# Designing a minibinder against a DUF6894 domain

The target is a DUF6894 domain-containing protein from Alphaproteobacteria.

Target sequence: MPLYFYRITYGEGAPPWPHEGVELADDEAAWVEATTSCGEMLRDLDGALKAGPEWRMEVTRESGEVVYRLTFLAEVFTT

Starting binder: SPNLVPFHFDSAAKRREVLRAGRKRFEEVLEEGRRRGLSVEEVMEELERAVKEVLIENGVSADPRSALRLIASAPISLSDYANQ

Backbone model:
């Protein structure tokens, strides 16, 4: 099965977390895994994800080619 | 261990406890790394090890999908290394 890598960063310019590759059937399966992980992140954070820093996930093939990028940014507008 | 389960099948309460444990551990790794002057590569190695330890210590298999879920849901700052 193809190997996909998920490079997760939190904050501008931050280095990505280390991660083992995940064996998935194809790009569609890799997309499902990405969106599922993102949805669980948002559901389970209970305030731990702070407004301001960008959360980003890049999904790459073993070659390093980026096939998907998911970005979550929460902004606060104060008076 | 015969009691290890994948992260994605656990109850919501179990998932929250694993995430809480992970966030605490990862902040401790980062704090220790700063105190010891570890390189970004050294801290990343410690974080990778910590991911697997947190999963196993909380009854979760340390498979790549479970590791992904823990990493994705534990947004800690690596800003000390942002320029590297």
């Amino acid at each position: 099965m193809p190997l996909y890598f998920y490079r997760i960063t939190y904050g501008e310019g931050a280095p990505p977390w280390p991660h083992e590759g995940v064996e998935l059937a194809d790009d569609e399966a890799a997309w499902v895994e990405a969106t599922t992980s993102c949805g669980e992140m948002l559901r389970d954070l209970d305030g731990a994800l702070k407004a301001g820093p960008e959360w980003r996930m890049e999904v790459t093939r073993e070659s390093g080619e980026v096939v998907y990028r998911l970005t979550f940014l929460a902004e606060v507008f104060t008076t | 261990s015969p009691n290890l389960v994948p992260f994605h099948f656990d109850s919501a309460a179990k998932r929250r406890e694993v995430l809480r444990a992970g966030r605490k551990r990862f902040e401790e790794v980062l704090e220790e790394g700063r105190r010891r002057g570890l390189s970004v590569e050294e801290v990343m190695e410690e974080l990778e090890r910590a991911v697997k330890e947190v999963l196993i210590e909380n009854g979760v298999s340390a498979d790549p999908r479970s590791a992904l879920r823990l990493i994705a849901s534990a947004p800690i700052s690596l800003s000390d290394y942002a320029n590297q």

All structures and binding effects here are computed predictions, not experimental measurements.

## Round 1: R65Q and S79H

In binder helix 3, Arg65 forms a salt bridge with target Glu33, while Ser79 has no lasting contact. The pair of replacements is computed to bind more tightly and becomes the incumbent, the design to beat. Gln65 hydrogen-bonds to target Glu33 and reaches Val22, while His79 meets target Tyr10 and Pro53. Either added surface could explain the gain.

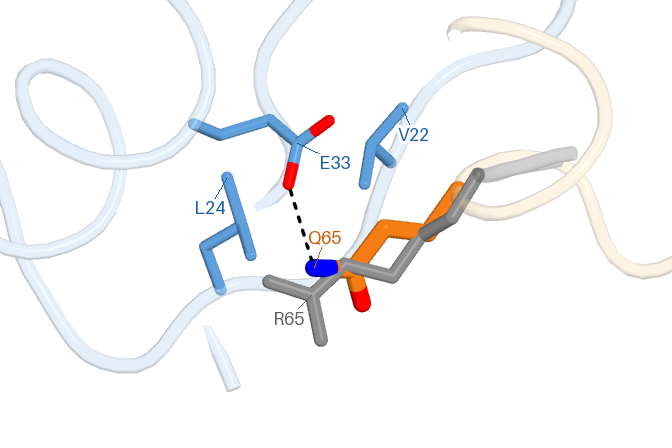
R65Q near target Val22, Leu24 and Glu33, with the old side chain gray, the new one orange and target residues blue. Throughout, dashed lines are the polar contacts of just the one model drawn; the discussion ignores those that don't recur across predictions.

## Round 2: L30V and S77L

Neither binder Leu30, in helix 1, nor Ser77, in helix 3, holds a steady target contact. Versus the incumbent, this variant is predicted to bind about equally well, and it is not kept. The new side chains also stay clear of the target, which likely explains the indifference.

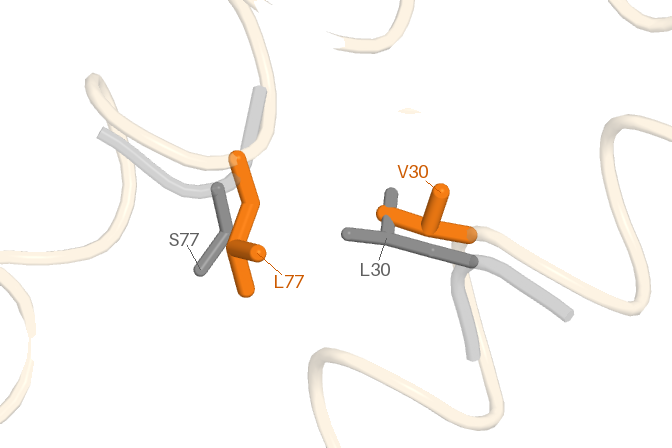
L30V and S77L, with no target residue close enough to draw.

## Round 3: P64L and S73E

In binder helix 3, Pro64 touches target Glu20 and Ser73 touches target Met41. With these replacements, predicted affinity falls sharply. Leu64 shifts to target Val22, and Glu73 only grazes target Leu45. A carboxylate may be unwelcome near the target's acidic Glu40 and Asp44, though losing proline's rigidity could also matter.

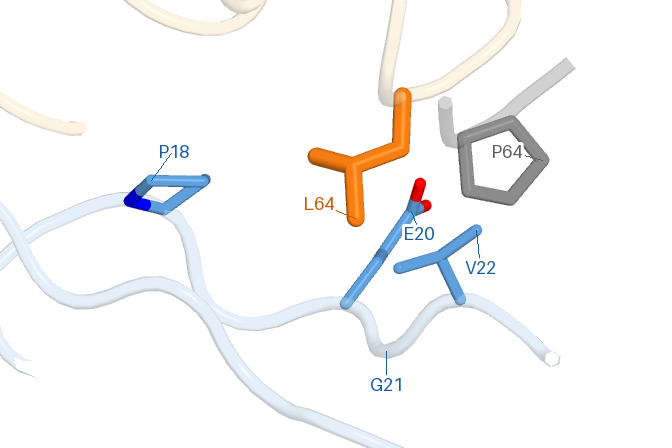
P64L near target Pro18, Glu20, Gly21 and Val22.

## Round 4: I76F and H79D

Binder Ile76 lies against target Tyr10 and Trp55, and His79 against target Tyr10 and Pro53. The modelled affinity of the variant trails the incumbent's. Phe76 meets target Trp17 instead, and Asp79 meets target Ala14. Both positions let go of Tyr10, a plausible source of the loss.

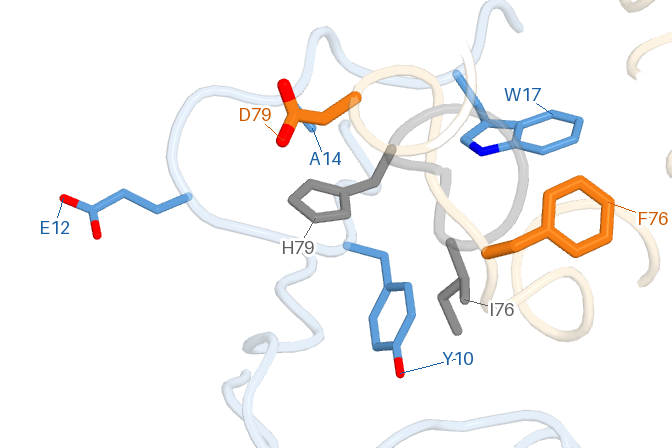
H79D and I76F near target Tyr10, Glu12, Ala14 and Trp17, with the old binder laid onto the new pose.

## Round 5: F7M, R23P and K52A

Binder Phe7, in a loop, brushes target Glu40, and Lys52, in helix 2, brushes target Glu20. Arg23, in helix 1, bonds to both the carboxylate and the backbone of target Asp44. Benchmarked against the incumbent, the variant ranks far lower for predicted binding. No reliable bound arrangement emerges. Pro23 is the leading suspect, since proline cannot make arginine's bonds and tends to disrupt helices.

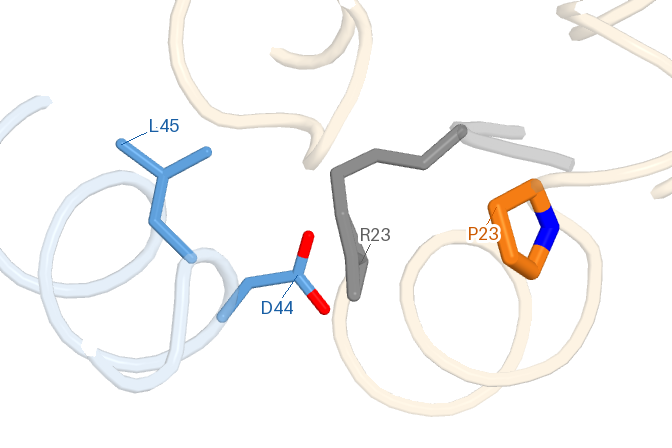
R23P near target Asp44 and Leu45, with the variant laid onto the earlier design's pose.

## Round 6: L68H and I71S

In binder helix 3, Leu68 rests on target Tyr6 and Glu33, and Ile71 on target Trp17. Computed binding is essentially unaltered, so the incumbent stays. His68 keeps its neighbours and hydrogen-bonds to target Glu33 and Ser37, while Ser71 still touches Trp17. Binder Arg69 loses its own bond to Ser37, however, so polar contacts may simply have been traded.

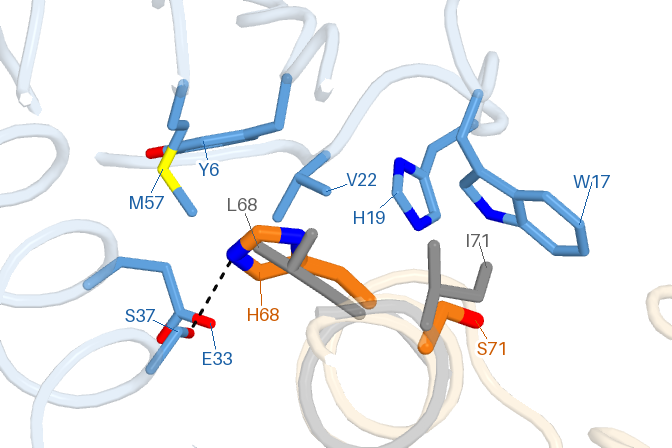
L68H and I71S among target Tyr6, Trp17, His19, Val22, Glu33, Ser37 and Met57.

## Round 7: M44Q, I71S and S77L

Binder Met44, in helix 2, touches target Pro15 and Trp17. Binder Ile71 also meets Trp17, while Ser77 has no stable partner. Versus the incumbent, this variant is predicted to be the stronger binder, and all three replacements carry forward.

Gln44 lies along target Trp17 and Pro18, Ser71 only skims Trp17, and Leu77 remains free. Binder Glu48 also reaches Pro18, and binder Ser73 hydrogen-bonds to target Asp44. I71S and S77L each appeared in a neutral round, which hints at M44Q without isolating it.

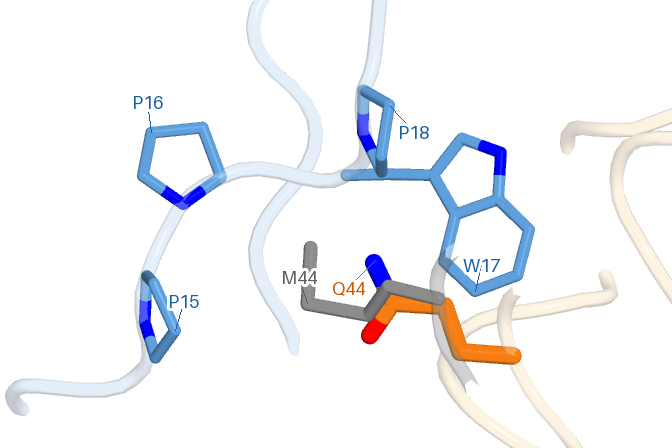
M44Q beside target Pro15, Pro16, Trp17 and Pro18.

## Round 8: R69L and S73I

Binder Arg69, in helix 3, salt-bridges target Glu33 and touches Glu40. Binder Ser73 meets target Met41 and Leu45 and hydrogen-bonds to Asp44. With both replaced, affinity is expected to decrease. Leu69 touches target Ser37 and Glu40, and Ile73 keeps Met41 and Leu45, but the polar bonds vanish. Hydrocarbon is probably a poor partner for these carboxylates.

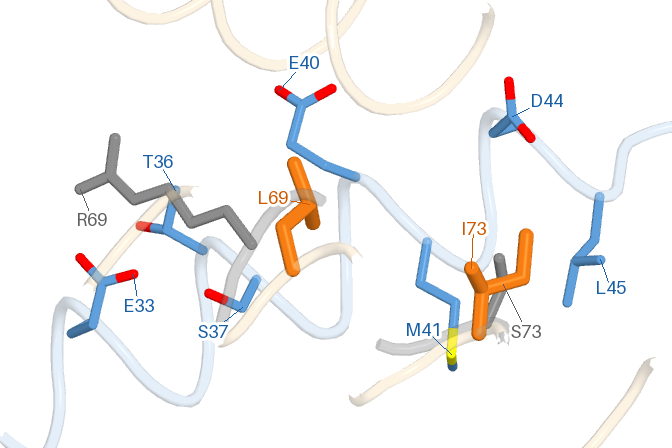
R69L and S73I against target Glu33, Thr36, Ser37, Glu40, Met41, Asp44 and Leu45.

## Round 9: Q44W and S71Y

Binder Gln44 contacts target Trp17 and Pro18, and Ser71 lightly touches Trp17. The predicted affinity conferred by these replacements falls far short of the incumbent's. Both new rings reach Trp17, but the binder shifts and its Arg23 loses hold of target Asp44. Added bulk around Trp17 may dislodge contacts elsewhere.

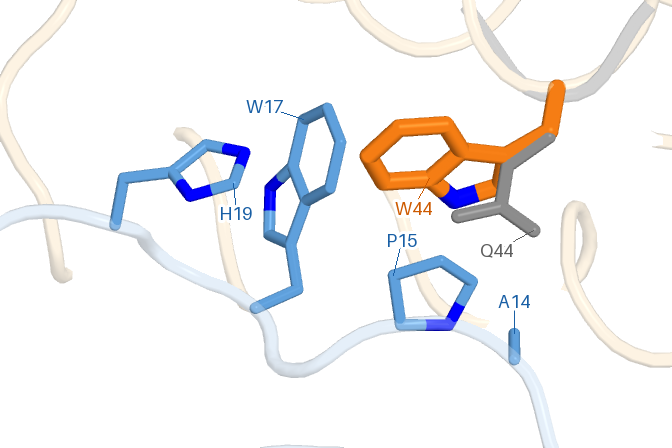
Q44W near target Ala14, Pro15, Trp17 and His19, with the old binder laid onto the new pose.

## Round 10: R16T, P64A and I76Y

Binder Arg16, in helix 1, sits near the like charge of target Arg43, and Pro64 touches target Glu20. Binder Ile76 nestles among target Tyr10, Met41, Leu49 and Trp55. Against the incumbent, the variant ranks much lower for computed binding.

Thr16 loses contact and Ala64 moves to target Val22. Tyr76 hydrogen-bonds to the target backbone at Ala48 and Lys50 but leaves Met41 and Trp55. As with Phe76, a ring may fit this hydrophobic pocket poorly, although the other replacements could contribute.

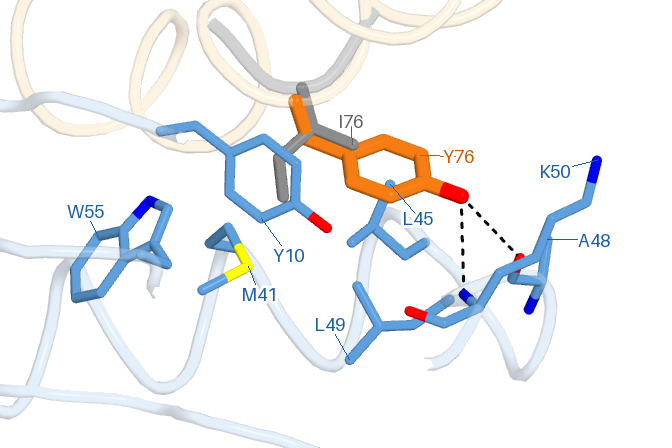
I76Y among target Tyr10, Met41, Leu45, Ala48, Leu49, Lys50 and Trp55.

## Round 11: L19Q and R69K

Binder Leu19, in helix 1, touches target Glu40, as does Arg69, which also salt-bridges target Glu33. Binding is computed to be about the same, and the incumbent remains. Lys69 preserves the salt bridge and hydrogen-bonds to target Thr36, suggesting that either cation can serve. Gln19 hydrogen-bonds to Glu40, perhaps only repaying the cost of shedding water.

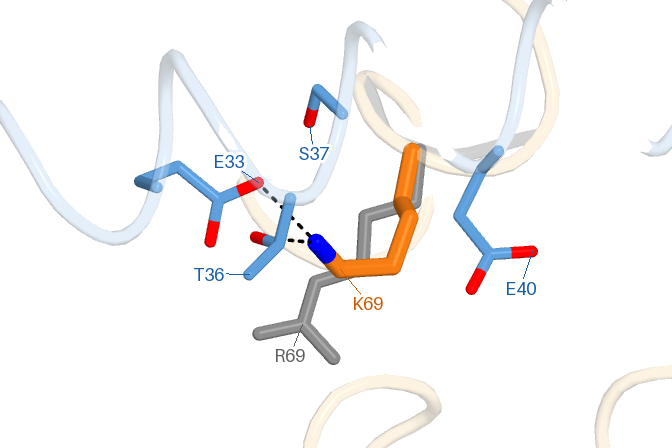
R69K facing target Glu33, Thr36, Ser37 and Glu40.

## Round 12: F9L and L19M

Binder Phe9, in a loop, has no persistent target contact, and Leu19 rests against target Glu40. Versus the incumbent, the variant is modelled as the stronger binder and takes its place. Met19 spans target Glu40 and Asp44, while Leu9 stays out of contact. Methionine's flexible reach is a plausible cause, but an indirect effect of F9L remains possible.

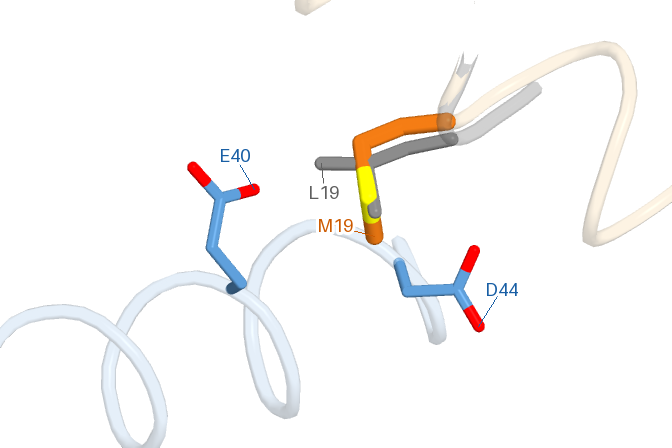
L19M beside target Glu40 and Asp44.

## Round 13: R23K and E48D

Binder Arg23 hydrogen-bonds to the backbone of target Asp44 and lies against Asp44 and Leu45. Binder Glu48, in helix 2, touches target Pro18. With these replacements, predicted affinity drops. Lys23 keeps only the hydrogen bond, and Asp48 exchanges Pro18 for target Trp17. Both preserve charge, so reach and shape probably matter here.

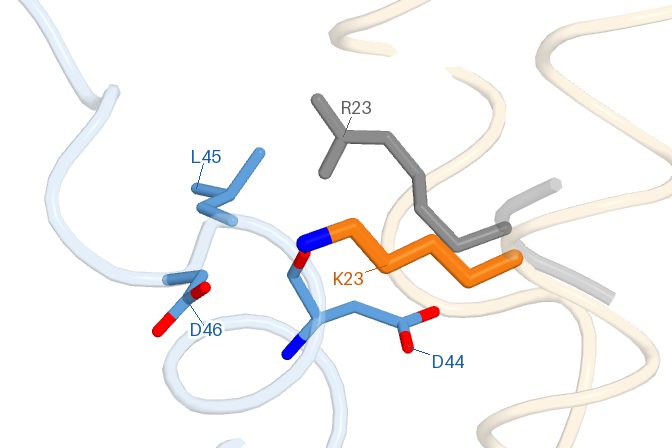
R23K near target Asp44, Leu45 and Asp46.

## Round 14: S71F and A72V

In binder helix 3, Ser71 skims target Trp17. Binder Ala72 sits against target Ser37 and Met41, with its backbone hydrogen-bonded to Trp55. The variant's expected affinity lags far behind the incumbent's. Phe71 presses on Trp17 and Val72 adds target Glu40, but binder Ser73 loses Met41 and binder Glu48 loses target Pro18. The larger side chains may wedge the surfaces apart.

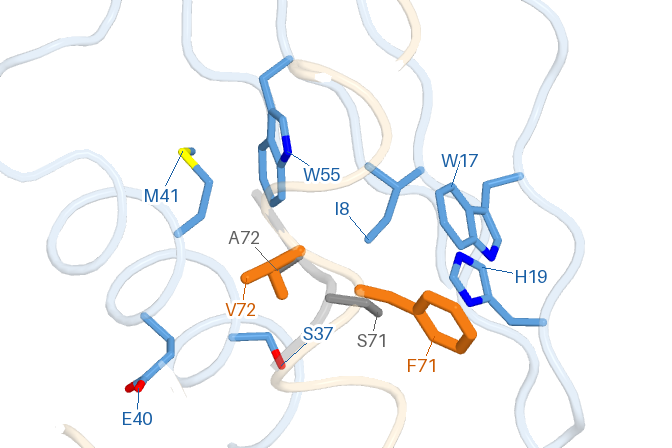
A72V and S71F among target Ile8, Trp17, His19, Ser37, Glu40, Met41 and Trp55.

## Round 15: P64V and L77W

Binder Pro64 touches target Glu20, and Leu77 now just reaches target Leu45. Benchmarked against the incumbent, the variant ranks lower for predicted binding. Val64 keeps Glu20 and adds target Val22, while Trp77 finds no steady partner. Binder Ser73 loses its bond to target Asp44, which may contribute, but the contacts do not show why it breaks.

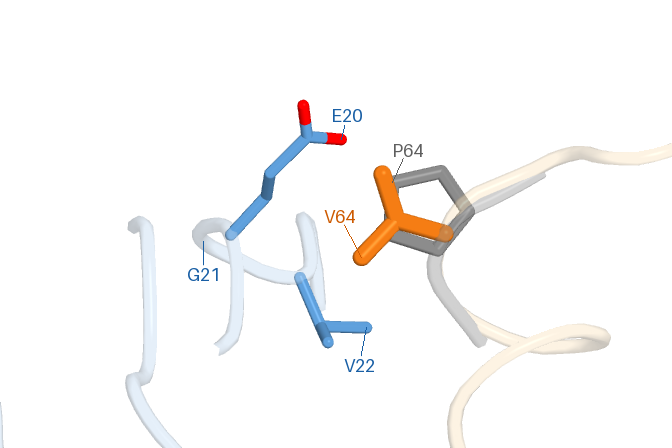
P64V near target Glu20, Gly21 and Val22.

## Round 16: R23K, Q65Y and A72R

Binder Arg23 holds target Asp44 and Leu45, while Gln65 meets target Val22 and hydrogen-bonds to Glu33. Binder Ala72 lies by target Ser37 and Met41, bonded through its backbone to Trp55. Much weaker binding is computed for this trio.

Lys23 loses contact, while Tyr65 keeps glutamine's partners. Arg72 gains salt bridges to target Glu40 and Asp44 but gives up the Trp55 bond. Attractive charge pairs apparently cannot make up for the lost fit.

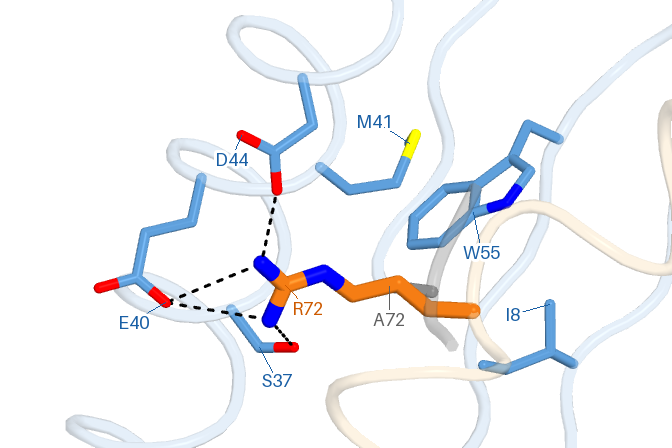
A72R among target Ile8, Ser37, Glu40, Met41, Asp44 and Trp55.

## Round 17: Q44M and H79D

Binder Gln44 touches target Trp17 and Pro18, and His79 touches target Tyr10 and Pro53. Versus the incumbent, this variant is predicted to be the weaker binder. The restored Met44 adds target Pro15. Asp79 keeps Tyr10 and bonds to target Lys50 and the Gly13 backbone, but leaves Pro53. As in round 4, histidine's ring may be missed, though reverting position 44 could equally be responsible.

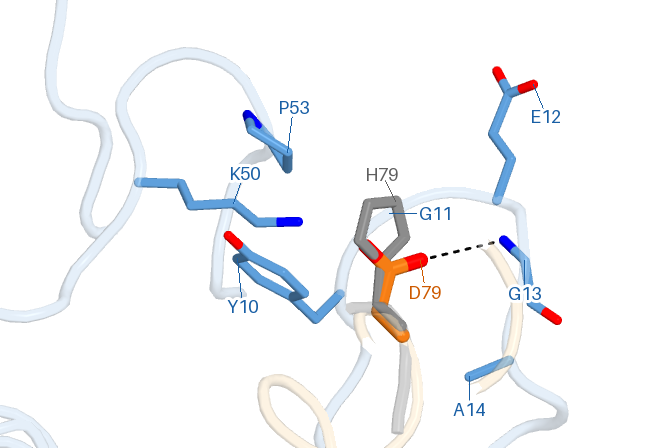
H79D near target Tyr10, Gly11, Glu12, Gly13, Ala14, Lys50 and Pro53.

## Round 18: E48L and Q65M

Binder Glu48 rests on target Pro18, while Gln65 touches target Val22 and hydrogen-bonds to Glu33. With these replacements, affinity is expected to fall steeply. Leu48 adds target Trp17, and Met65 keeps both neighbours without the hydrogen bond. Leaving Glu33 against a nonpolar side chain may be costly, and binder Ser73 also slips from target Met41 and Asp44.

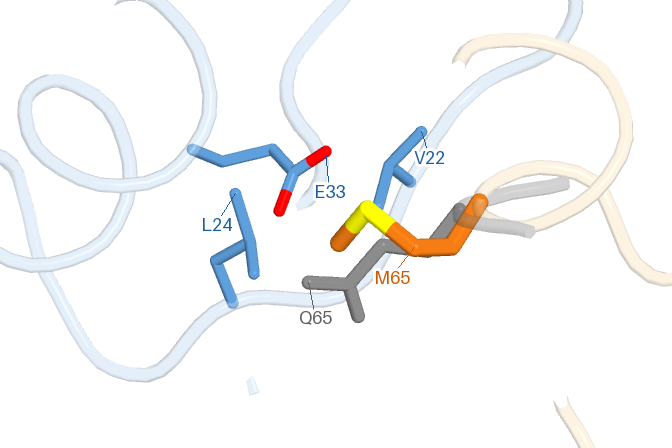
Q65M near target Val22, Leu24 and Glu33.

## The final design

The best design overall comes from round 12 and carries F9L, L19M, M44Q, R65Q, I71S, S77L and S79H. It is predicted to bind far better than the start, with a confidently modelled interface.

Final binder: SPNLVPFHLDSAAKRREVMRAGRKRFEEVLEEGRRRGLSVEEVQEELERAVKEVLIENGVSADPQSALRLSASAPILLHDYANQ

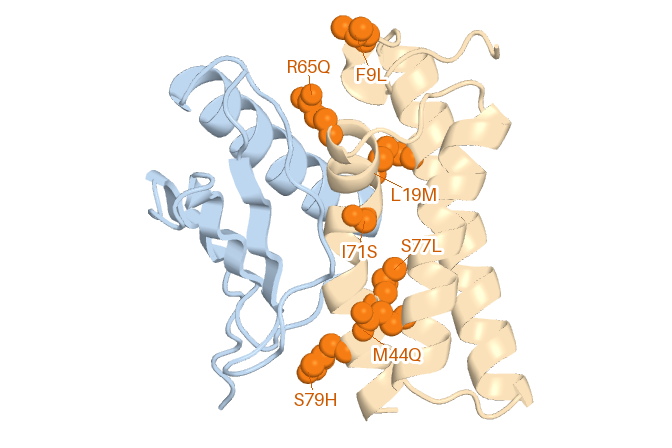
The final complex, with the target pale blue, the binder pale orange and side chains that differ from the start as orange spheres.

## What this target wants

Replacements always came in groups, so preferences at single positions are inferences.

Binder helix 3 carries most of the interface. The predictions favor a small Ala72 with its backbone bonded to target Trp55, a branched aliphatic Ile76 in the pocket around target Tyr10 and Met41, and His79 against target Tyr10 and Pro53. Every variant lacking binder Pro64 has weaker predicted binding.

Along the target's acidic helix, the predictions favor well-placed hydrogen-bond donors: binder Gln65 and Arg69 or Lys69 for Glu33, and binder Ser73 and Arg23 for Asp44. Binder Met19 covers target Glu40 and Asp44, and binder position 68 tolerates leucine or histidine. At the target's Trp17 and Pro18 loop, the favored combination is binder Gln44, Glu48 and Ser71.

The predictions argue against aromatic rings at binder positions 44, 71 and 76, larger side chains at 72, acids at 73 and 79, and proline or lysine at 23. They also discourage purely hydrophobic side chains at 65, 69 and 73. Throughout, new contacts offer little predicted benefit when they displace ones that already fit.